Side-chain swaps in a minibinder against RimM

A phenylalanine on a loop of RimM, a ribosome maturation factor from Pseudomonadota, was the landmark of this site, with side chains from two binder helices gathered around it. The structures and binding outcomes described here were all predicted by computer, and none was measured.

Target sequence: MAAARDRANGGAGASAPTPAAAPVPGGERRVTLAAITGAHGLGGEVRLKLFTDDAEALGRYRTLDAAGRALRLLSVRAAGPGAIARFEGISDRSAAEALRGTALTVARSELPPLAEGEYYHADLIGLPVHPVDEAGTGPQFGTVVAVENFGAGDVIDIRREDGRTVMAPMHAATLDDGMIRVERPFLES

Starting binder, 84 residues: GLEEALSELSESDAELVRESLKNGISSDEALDRNPGFARRLRREIRRALREGATSKRGKKKLKYLLRLFIFFYKKRNNNDDFFR

Folding the sequences together gives this model.
């Protein structure tokens, strides 16, 4: 989950996986905080699937990006597992419905500061992965392309140059100096 | 290895995996035959993750459970990767 936070080496993560926003060339990465699932009512409110901890966490942001359009967040409130939000300029059901399927993103720098030992899932995407064993760290095996959480810790998806993927648990890995070292048995066929 | 991962599954789920690998049955076909397989496989992965996979046996079990997840739900690797 892009907005989720976990500790390195086995920290607990947020619940649902989220699509990560594509990196901006030469710029800071975008992080998805919510997705619009449809209109709510007739006055322009939208329903949200949240990737933050709750509606209050989303409400701390003044402006969210929606497919390149900056939308000012006027209000947000909890609604079951999700939320209902109102954006400036979105004042009727037709306008709200046109936003269905849109991801709401912020720049990575807008996320709250991390405690020592924590990481955001989004920060793992794109990191090089190296095998490690008693002989030391080997050459780059692949690159992190996704993070999965099965309810008991994070598992990273690692893409190799040949397009194949391997999964490894974060509890068998260390995050250091912009790379992830994973115990070799999880990476070998 | 693989048999350790299979031992964590029900006999019907284990047989599904063996048949899929042996006969090349697509993951879509396998899922249609066994509703709930995804939930049961995720549960076993979760259990193995909670155990911490500190023993050599536990690490192999987790490794192969994750490979089964890739085979059925990611479709990034072919069957030969399971047998290397």
């Amino acid at each position: 989950m892009a907005a989720a936070r976990d500790r390195a080496n086995g920290g607990a993560g947020a619940s649902a996986p989220t699509p990560a926003a594509a990196p901006v060339p030469g710029g800071e990465r975008r992080v998805t905080l919510a997705a619009i699932t449809g209109a709510h009512g007739l006055g322009g409110e939208v329903r949200l699937k949240l990737f933050t901890d709750d509606a209050e966490a989303l409400g701390r942001y003044r402006t969210l990006d929606a497919a390149g359009r900056a939308l000012r967040l006027l209000s947000v409130r909890a609604a079951g597992p999700g939320a209902i939000a109102r954006f400036e300029g979105i004042s009727d059901r037709s306008a709200a419905e046109a936003l269905r399927g849109t991801a709401l993103t912020v720049a990575r720098s807008e996320l709250p500061p991390l405690a020592e030992g924590e990481y955001y899932h989004a920060d793992l995407i794109g990191l090089p992965v190296h095998p490690v064993d008693e002989a030391g760290t080997g050459p780059q095996f692949g690159t992190v392309v996704a993070v999965e959480n099965f309810g008991a810790g994070d598992v990273i998806d690692i893409r190799r140059e040949d397009g194949r993927t391997v999964m490894a648990p974060m509890h068998a890995a260390t995050l250091d100096d912009g790379m992830i070292r994973v115990e070799r048995p999880f990476l070998e066929s | 290895g693989l048999e350790e991962a299979l031992s964590e599954l029900s006999e019907s789920d284990a047989e599904l995996v063996r048949e899929s690998l042996k006969n090349g049955i697509s993951s879509d076909e396998a899922l249609d035959r066994n509703p709930g397989f995804a939930r049961r496989l995720r549960r076993e992965i979760r259990r193995a993750l909670r155990e911490g996979a500190t023993s050599k046996r536990g690490k192999k079990k987790l490794k192969y459970l994750l490979r089964l997840f890739i085979f059925f739900y990611k479709k990034r690797n072919n069957n030969d990767d399971f047998f290397r």

That phenylalanine was the target's F150. The binder's fourth helix lay along its loop, while the fifth crossed target strand residues V155 and M167 and reached a helix carrying P185 and F186. Each design was made from, and compared with, the current lead, initially the starting binder.

The first design combined D13Q and R76Y. Binder D13, in the second helix, had no lasting target contact, and loop residue R76 only grazed target R164 and T165. With both swaps in place, the binder was predicted to fall far short of the current lead. No reliable bound arrangement emerged, a loss those sparse contacts did not explain.

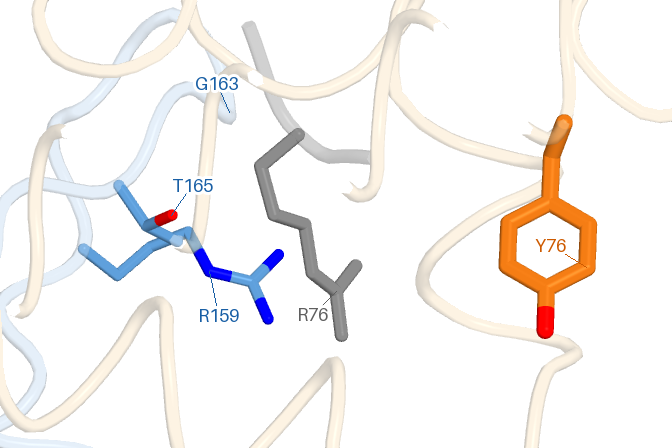
R76Y overlaid on the earlier pose near target R159, G163 and T165, with the old side chain gray, the new one orange and target residues blue. Dashes in these pictures mark polar contacts in a single prediction; the text follows the consensus of the predictions, so the two can differ.

D81N and R84E altered the binder's tail, where D81 formed a salt bridge with target R164 and R84 rested on target S189. When these swaps were made, predicted binding stayed about the same, and the lead was kept. Neither new residue held a steady contact, while binder R42 gained a salt bridge with target E148. The tail contacts may have been dispensable, or offset by the new bridge.

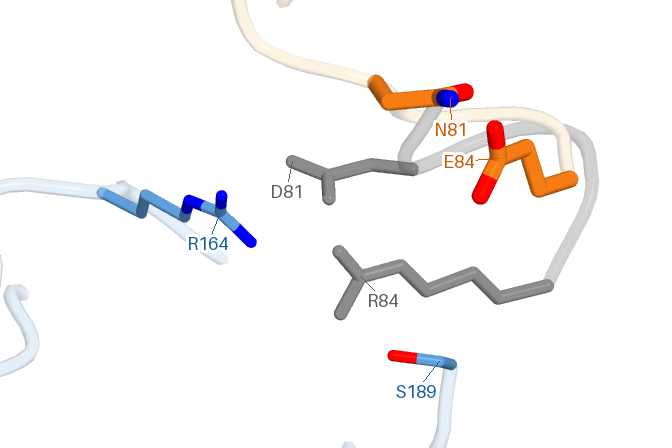
D81N and R84E with target R164 and S189.

R50W replaced a fourth-helix arginine lying against target A152, and K59M a fifth-helix lysine that paired with target E183 and touched F186. The pair was worth a look because it sharply impaired predicted binding. The binder could not be placed with confidence. Losing the lysine's charge or crowding the loop with tryptophan could each have been responsible.

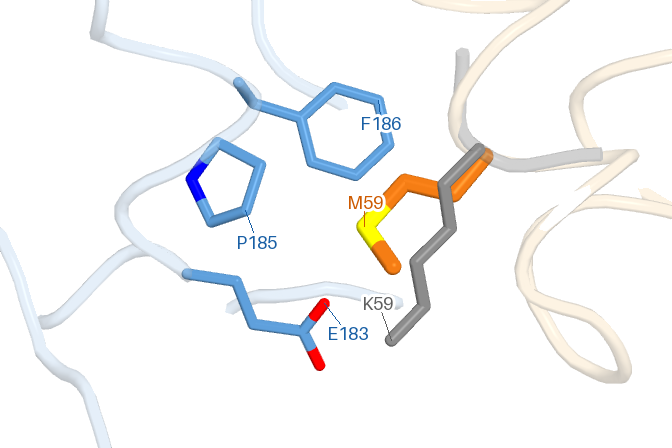
K59M overlaid on the earlier pose, with target E183, P185 and F186.

R46I and K63L came next. Binder R46, in the fourth helix, touched target G151, while K63, in the fifth, lay against target P185 and F186 and hydrogen-bonded to the backbone of P185 and E188. The predicted effect on target engagement was a large reduction. No dependable complex formed, perhaps because leucine's side chain cannot donate those hydrogen bonds, though R46I may have contributed.

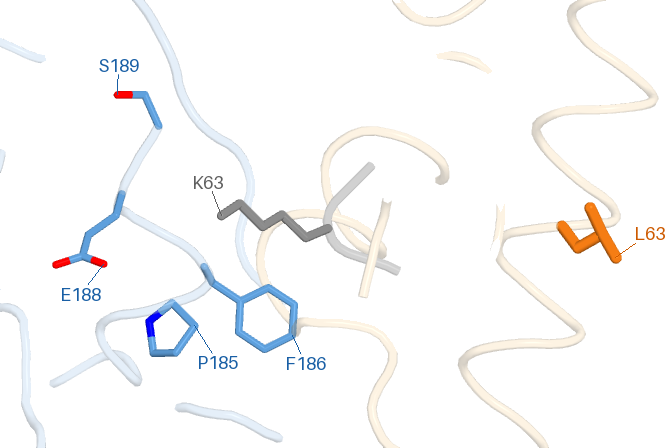
K63L overlaid on the earlier pose, with target P185, F186, E188 and S189.

F69S and I70L changed neighbours in the fifth helix. F69 had contacted target F150 and M167, and I70 target V166 and M167. Carrying both, the binder badly underperformed the current lead in the prediction. Its placement became uncertain, plausibly because a small, polar serine could not cover that hydrophobic patch, although the swaps were not separated.

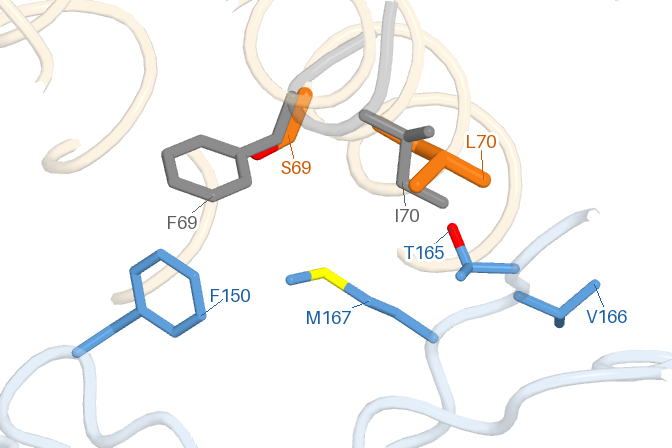
F69S and I70L overlaid on the earlier pose, with target F150, T165, V166 and M167.

L62F enlarged a fifth-helix leucine nestled against target P169 and F186. With this one swap made, the binder was expected to bind far worse. It found no convincing position, suggesting that the space suited leucine but could not take a rigid aromatic ring.

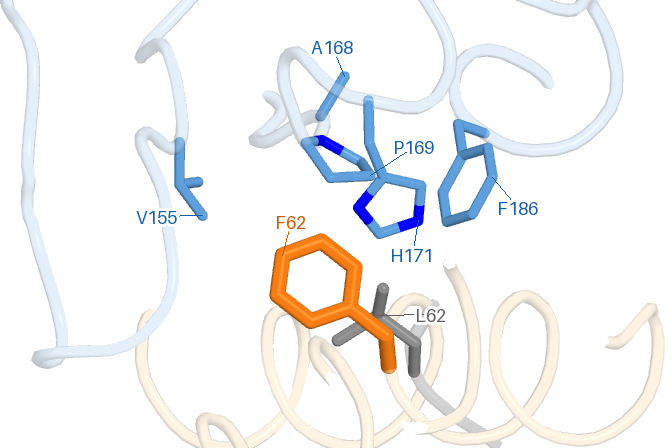
L62F overlaid on the earlier pose, with target V155, A168, P169, H171 and F186.

K59F, tried alone, replaced the lysine that met target E183 and F186. It merited attention because modelled binding dropped steeply. The binding mode was unresolved. A ring might have packed against F186, but apparently could not stand in for a flexible chain ending in a positive charge.

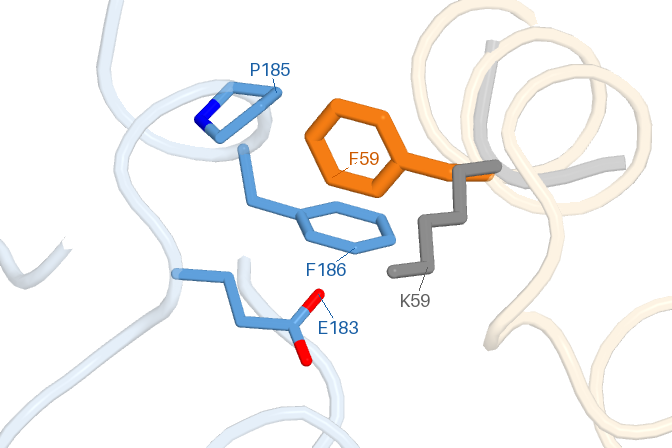
K59F overlaid on the earlier pose, with target E183, P185 and F186.

L49Y was paired with R67K. Binder L49, in the fourth helix, touched target F150, A152 and V155, while R67, in the fifth, touched target S189 and hydrogen-bonded to the E188 backbone. Predicted target engagement improved, and this design became the current lead. Y49 lay against target A152, G153, D154, V155, P169 and H171, hydrogen-bonded to the backbone of D154 and M170, and made a backbone hydrogen bond to H171. Binder K59 also reached H171, whereas K67 only brushed the arginine's former partners. Tyrosine, offering both a ring to pack and a hydroxyl to bond, was the likelier source of the gain, but was not tested alone.

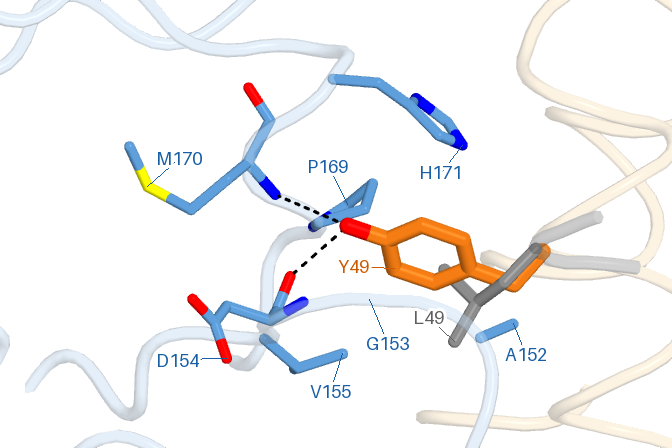
L49Y with target A152, G153, D154, V155, P169, M170 and H171.

A53M lengthened a fourth-helix alanine that just reached target H171, and F69G removed the ring contacting target F150 and M167. With these in place, the binder was computed to trail the current lead by a wide margin. No trustworthy complex resulted. As with F69S, lost aromatic packing was a plausible cause, though glycine could also have loosened the helix, or methionine crowded the interface.

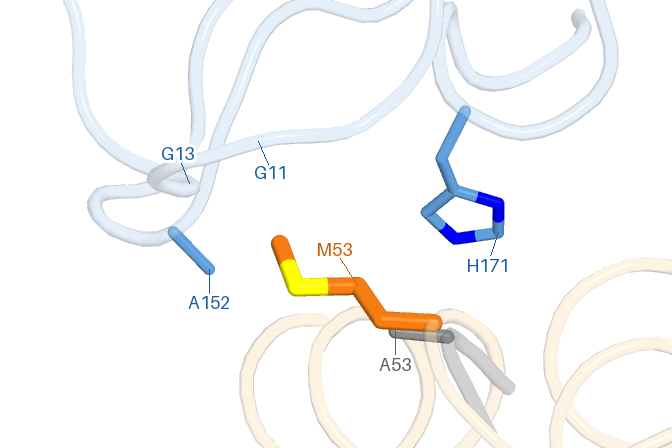
A53M with target G11, G13, A152 and H171.

R42A shortened a fourth-helix arginine resting on target F150, and N78S changed a loop residue with no steady partner. Once both were made, the binder was predicted to bind much worse. Its position was poorly defined, possibly because alanine could not cover F150 as arginine's long chain had, although N78S could not be excluded.

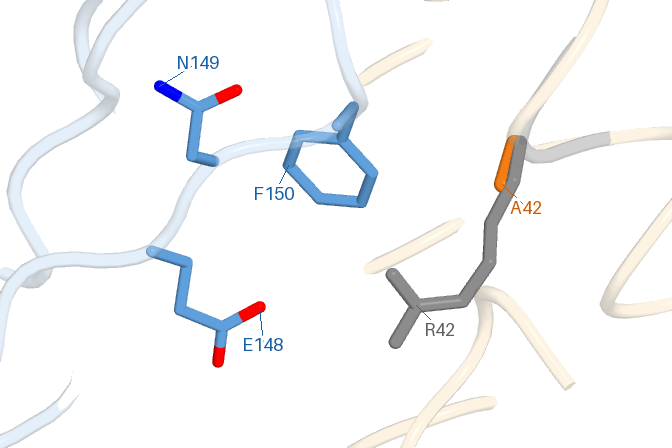
R42A overlaid on the earlier pose, with target E148, N149 and F150.

Y49I and K59R replaced the tyrosine bonded to the target backbone and the lysine contacting target H171, E183 and F186. The combination was of interest because it greatly weakened predicted binding. There was no reliable complex to inspect. Isoleucine lacks tyrosine's reach and hydroxyl, and arginine keeps lysine's charge in a bulkier shape, so either might have fitted poorly.

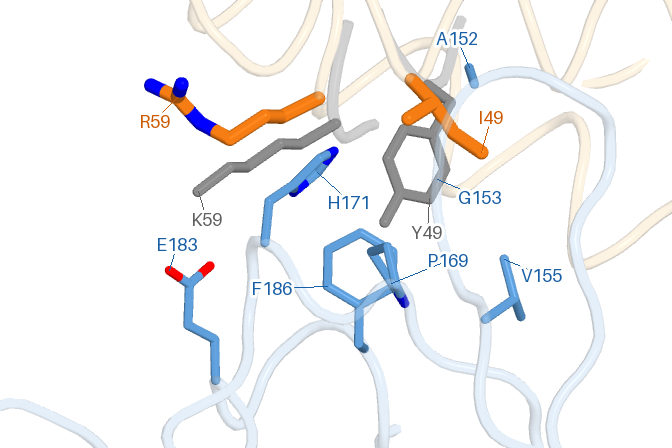
Y49I and K59R overlaid on the earlier pose, with target A152, V155, P169, H171, E183 and F186.

I70A trimmed the fifth-helix isoleucine lying on target V166 and M167. The effect on modelled engagement was an improvement, and the swap joined the current lead. A70 kept the M167 contact. Binder L66 gained target A168, K74 gained T165, and R76 hydrogen-bonded to the D162 backbone, while binder R46 and L66 lost target A152 and F150, respectively. The smaller side chain may have let the helix and following loop settle against the target's strand.

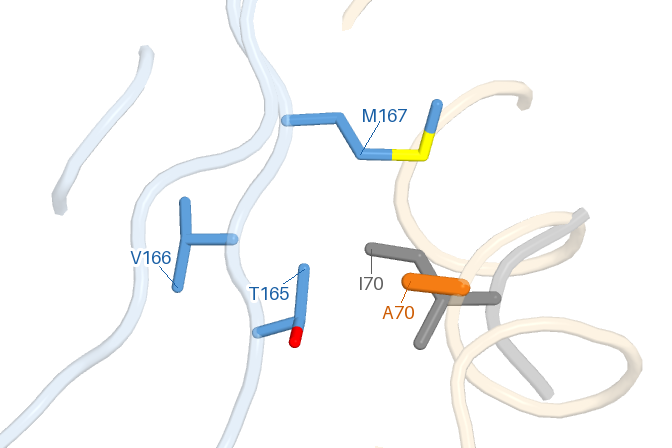
I70A with target T165, V166 and M167.

S27P, in the third helix, and R47K, in the fourth, changed residues with no persistent target contact. With the pair in place, the binder was predicted to outperform the current lead, and both were carried forward. Neither new residue engaged the target steadily, but binder N77 gained a hydrogen bond to the target's T165 backbone. An indirect effect on the binder's shape was possible, though the contacts gave no clear explanation.

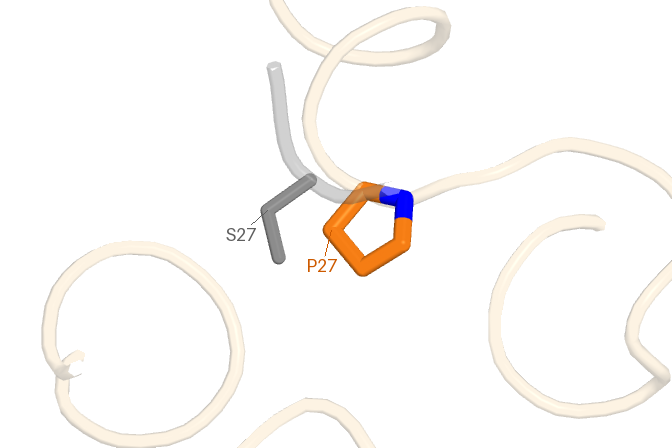
S27P, with no target residue close enough to draw.

K59V replaced the lysine bridging to target E183 and touching H171 and F186, while N79D changed a loop residue that skimmed target R164. When both were made, expected binding was far worse. V59 retained only F186, and D79 had no steady contact. The lost salt bridge and shorter reach were likely causes, consistent with the other swaps at position 59, though N79D may have added to the damage.

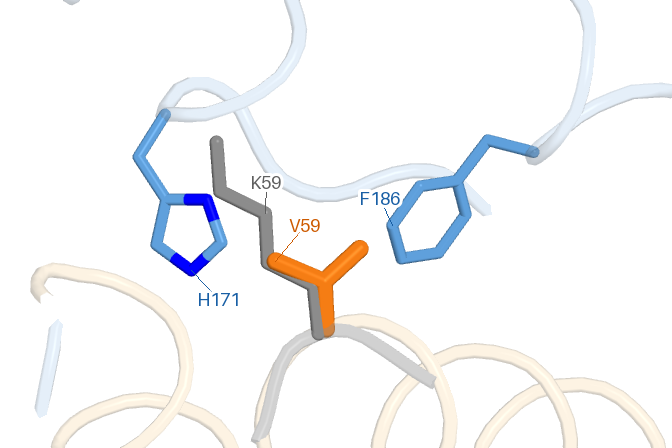
K59V with target H171 and F186, the old binder overlaid on the new pose.

I45F and G52Q enlarged two fourth-helix residues, of which I45 sat against target F150 and G52 scarcely met target H171. They deserved a look because computed binding fell far below the current lead's. F45 touched F150 and A152, and Q52 touched H171, but the binder shifted. Although its K74 gained a hydrogen bond to target T165, R42 left F150, R46 lost its bond to the F150 backbone, and R50 left A152. The added bulk probably displaced the helix from its seat on the loop.

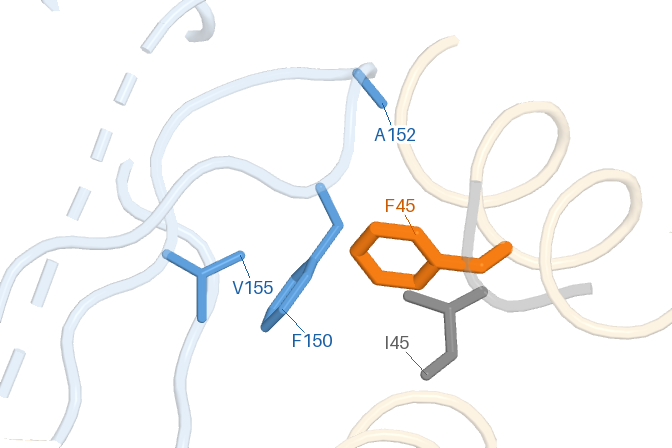
I45F with target F150, A152 and V155.

The best design overall carried S27P, R47K, L49Y, R67K and I70A. It was predicted to bind far better than the starting binder, with a confidently modelled interface.

Final sequence: GLEEALSELSESDAELVRESLKNGISPDEALDRNPGFARRLRREIRKAYREGATSKRGKKKLKYLLKLFAFFYKKRNNNDDFFR

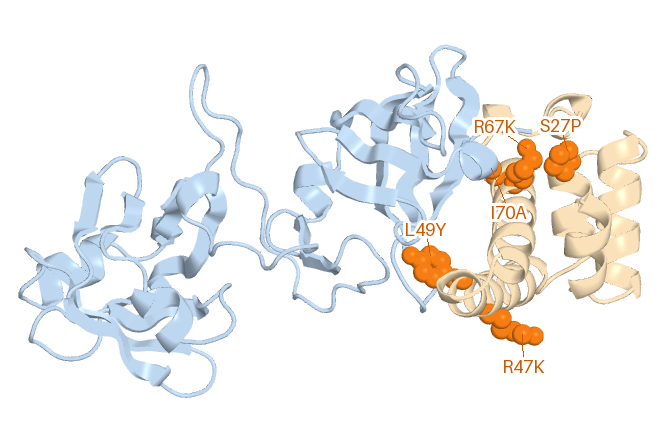
The whole final complex, with the target pale blue, the binder pale orange and side chains that differ from the start as orange spheres.

Taken together, the predictions favored a binder that surrounded target F150 with a long arginine at 42, an aliphatic isoleucine at 45 and an aromatic ring at 69, while R46 and R50 hydrogen-bonded to the target loop's backbone. They favored tyrosine at binder position 49, reaching the backbone of target D154 and M170, leucines at 62 and 66 over the hydrophobic surface, and a small alanine at 70. Binder lysines held the edges, with K59 at target E183, K63 at the backbone of P185 and E188, and K74 at E148 and D157. The clearest things to avoid were phenylalanine at 59 or 62. Paired swaps also argued, less directly, against other replacements of K59, against giving up R42, Y49, K63 or F69, and against extra bulk at 45 and 52.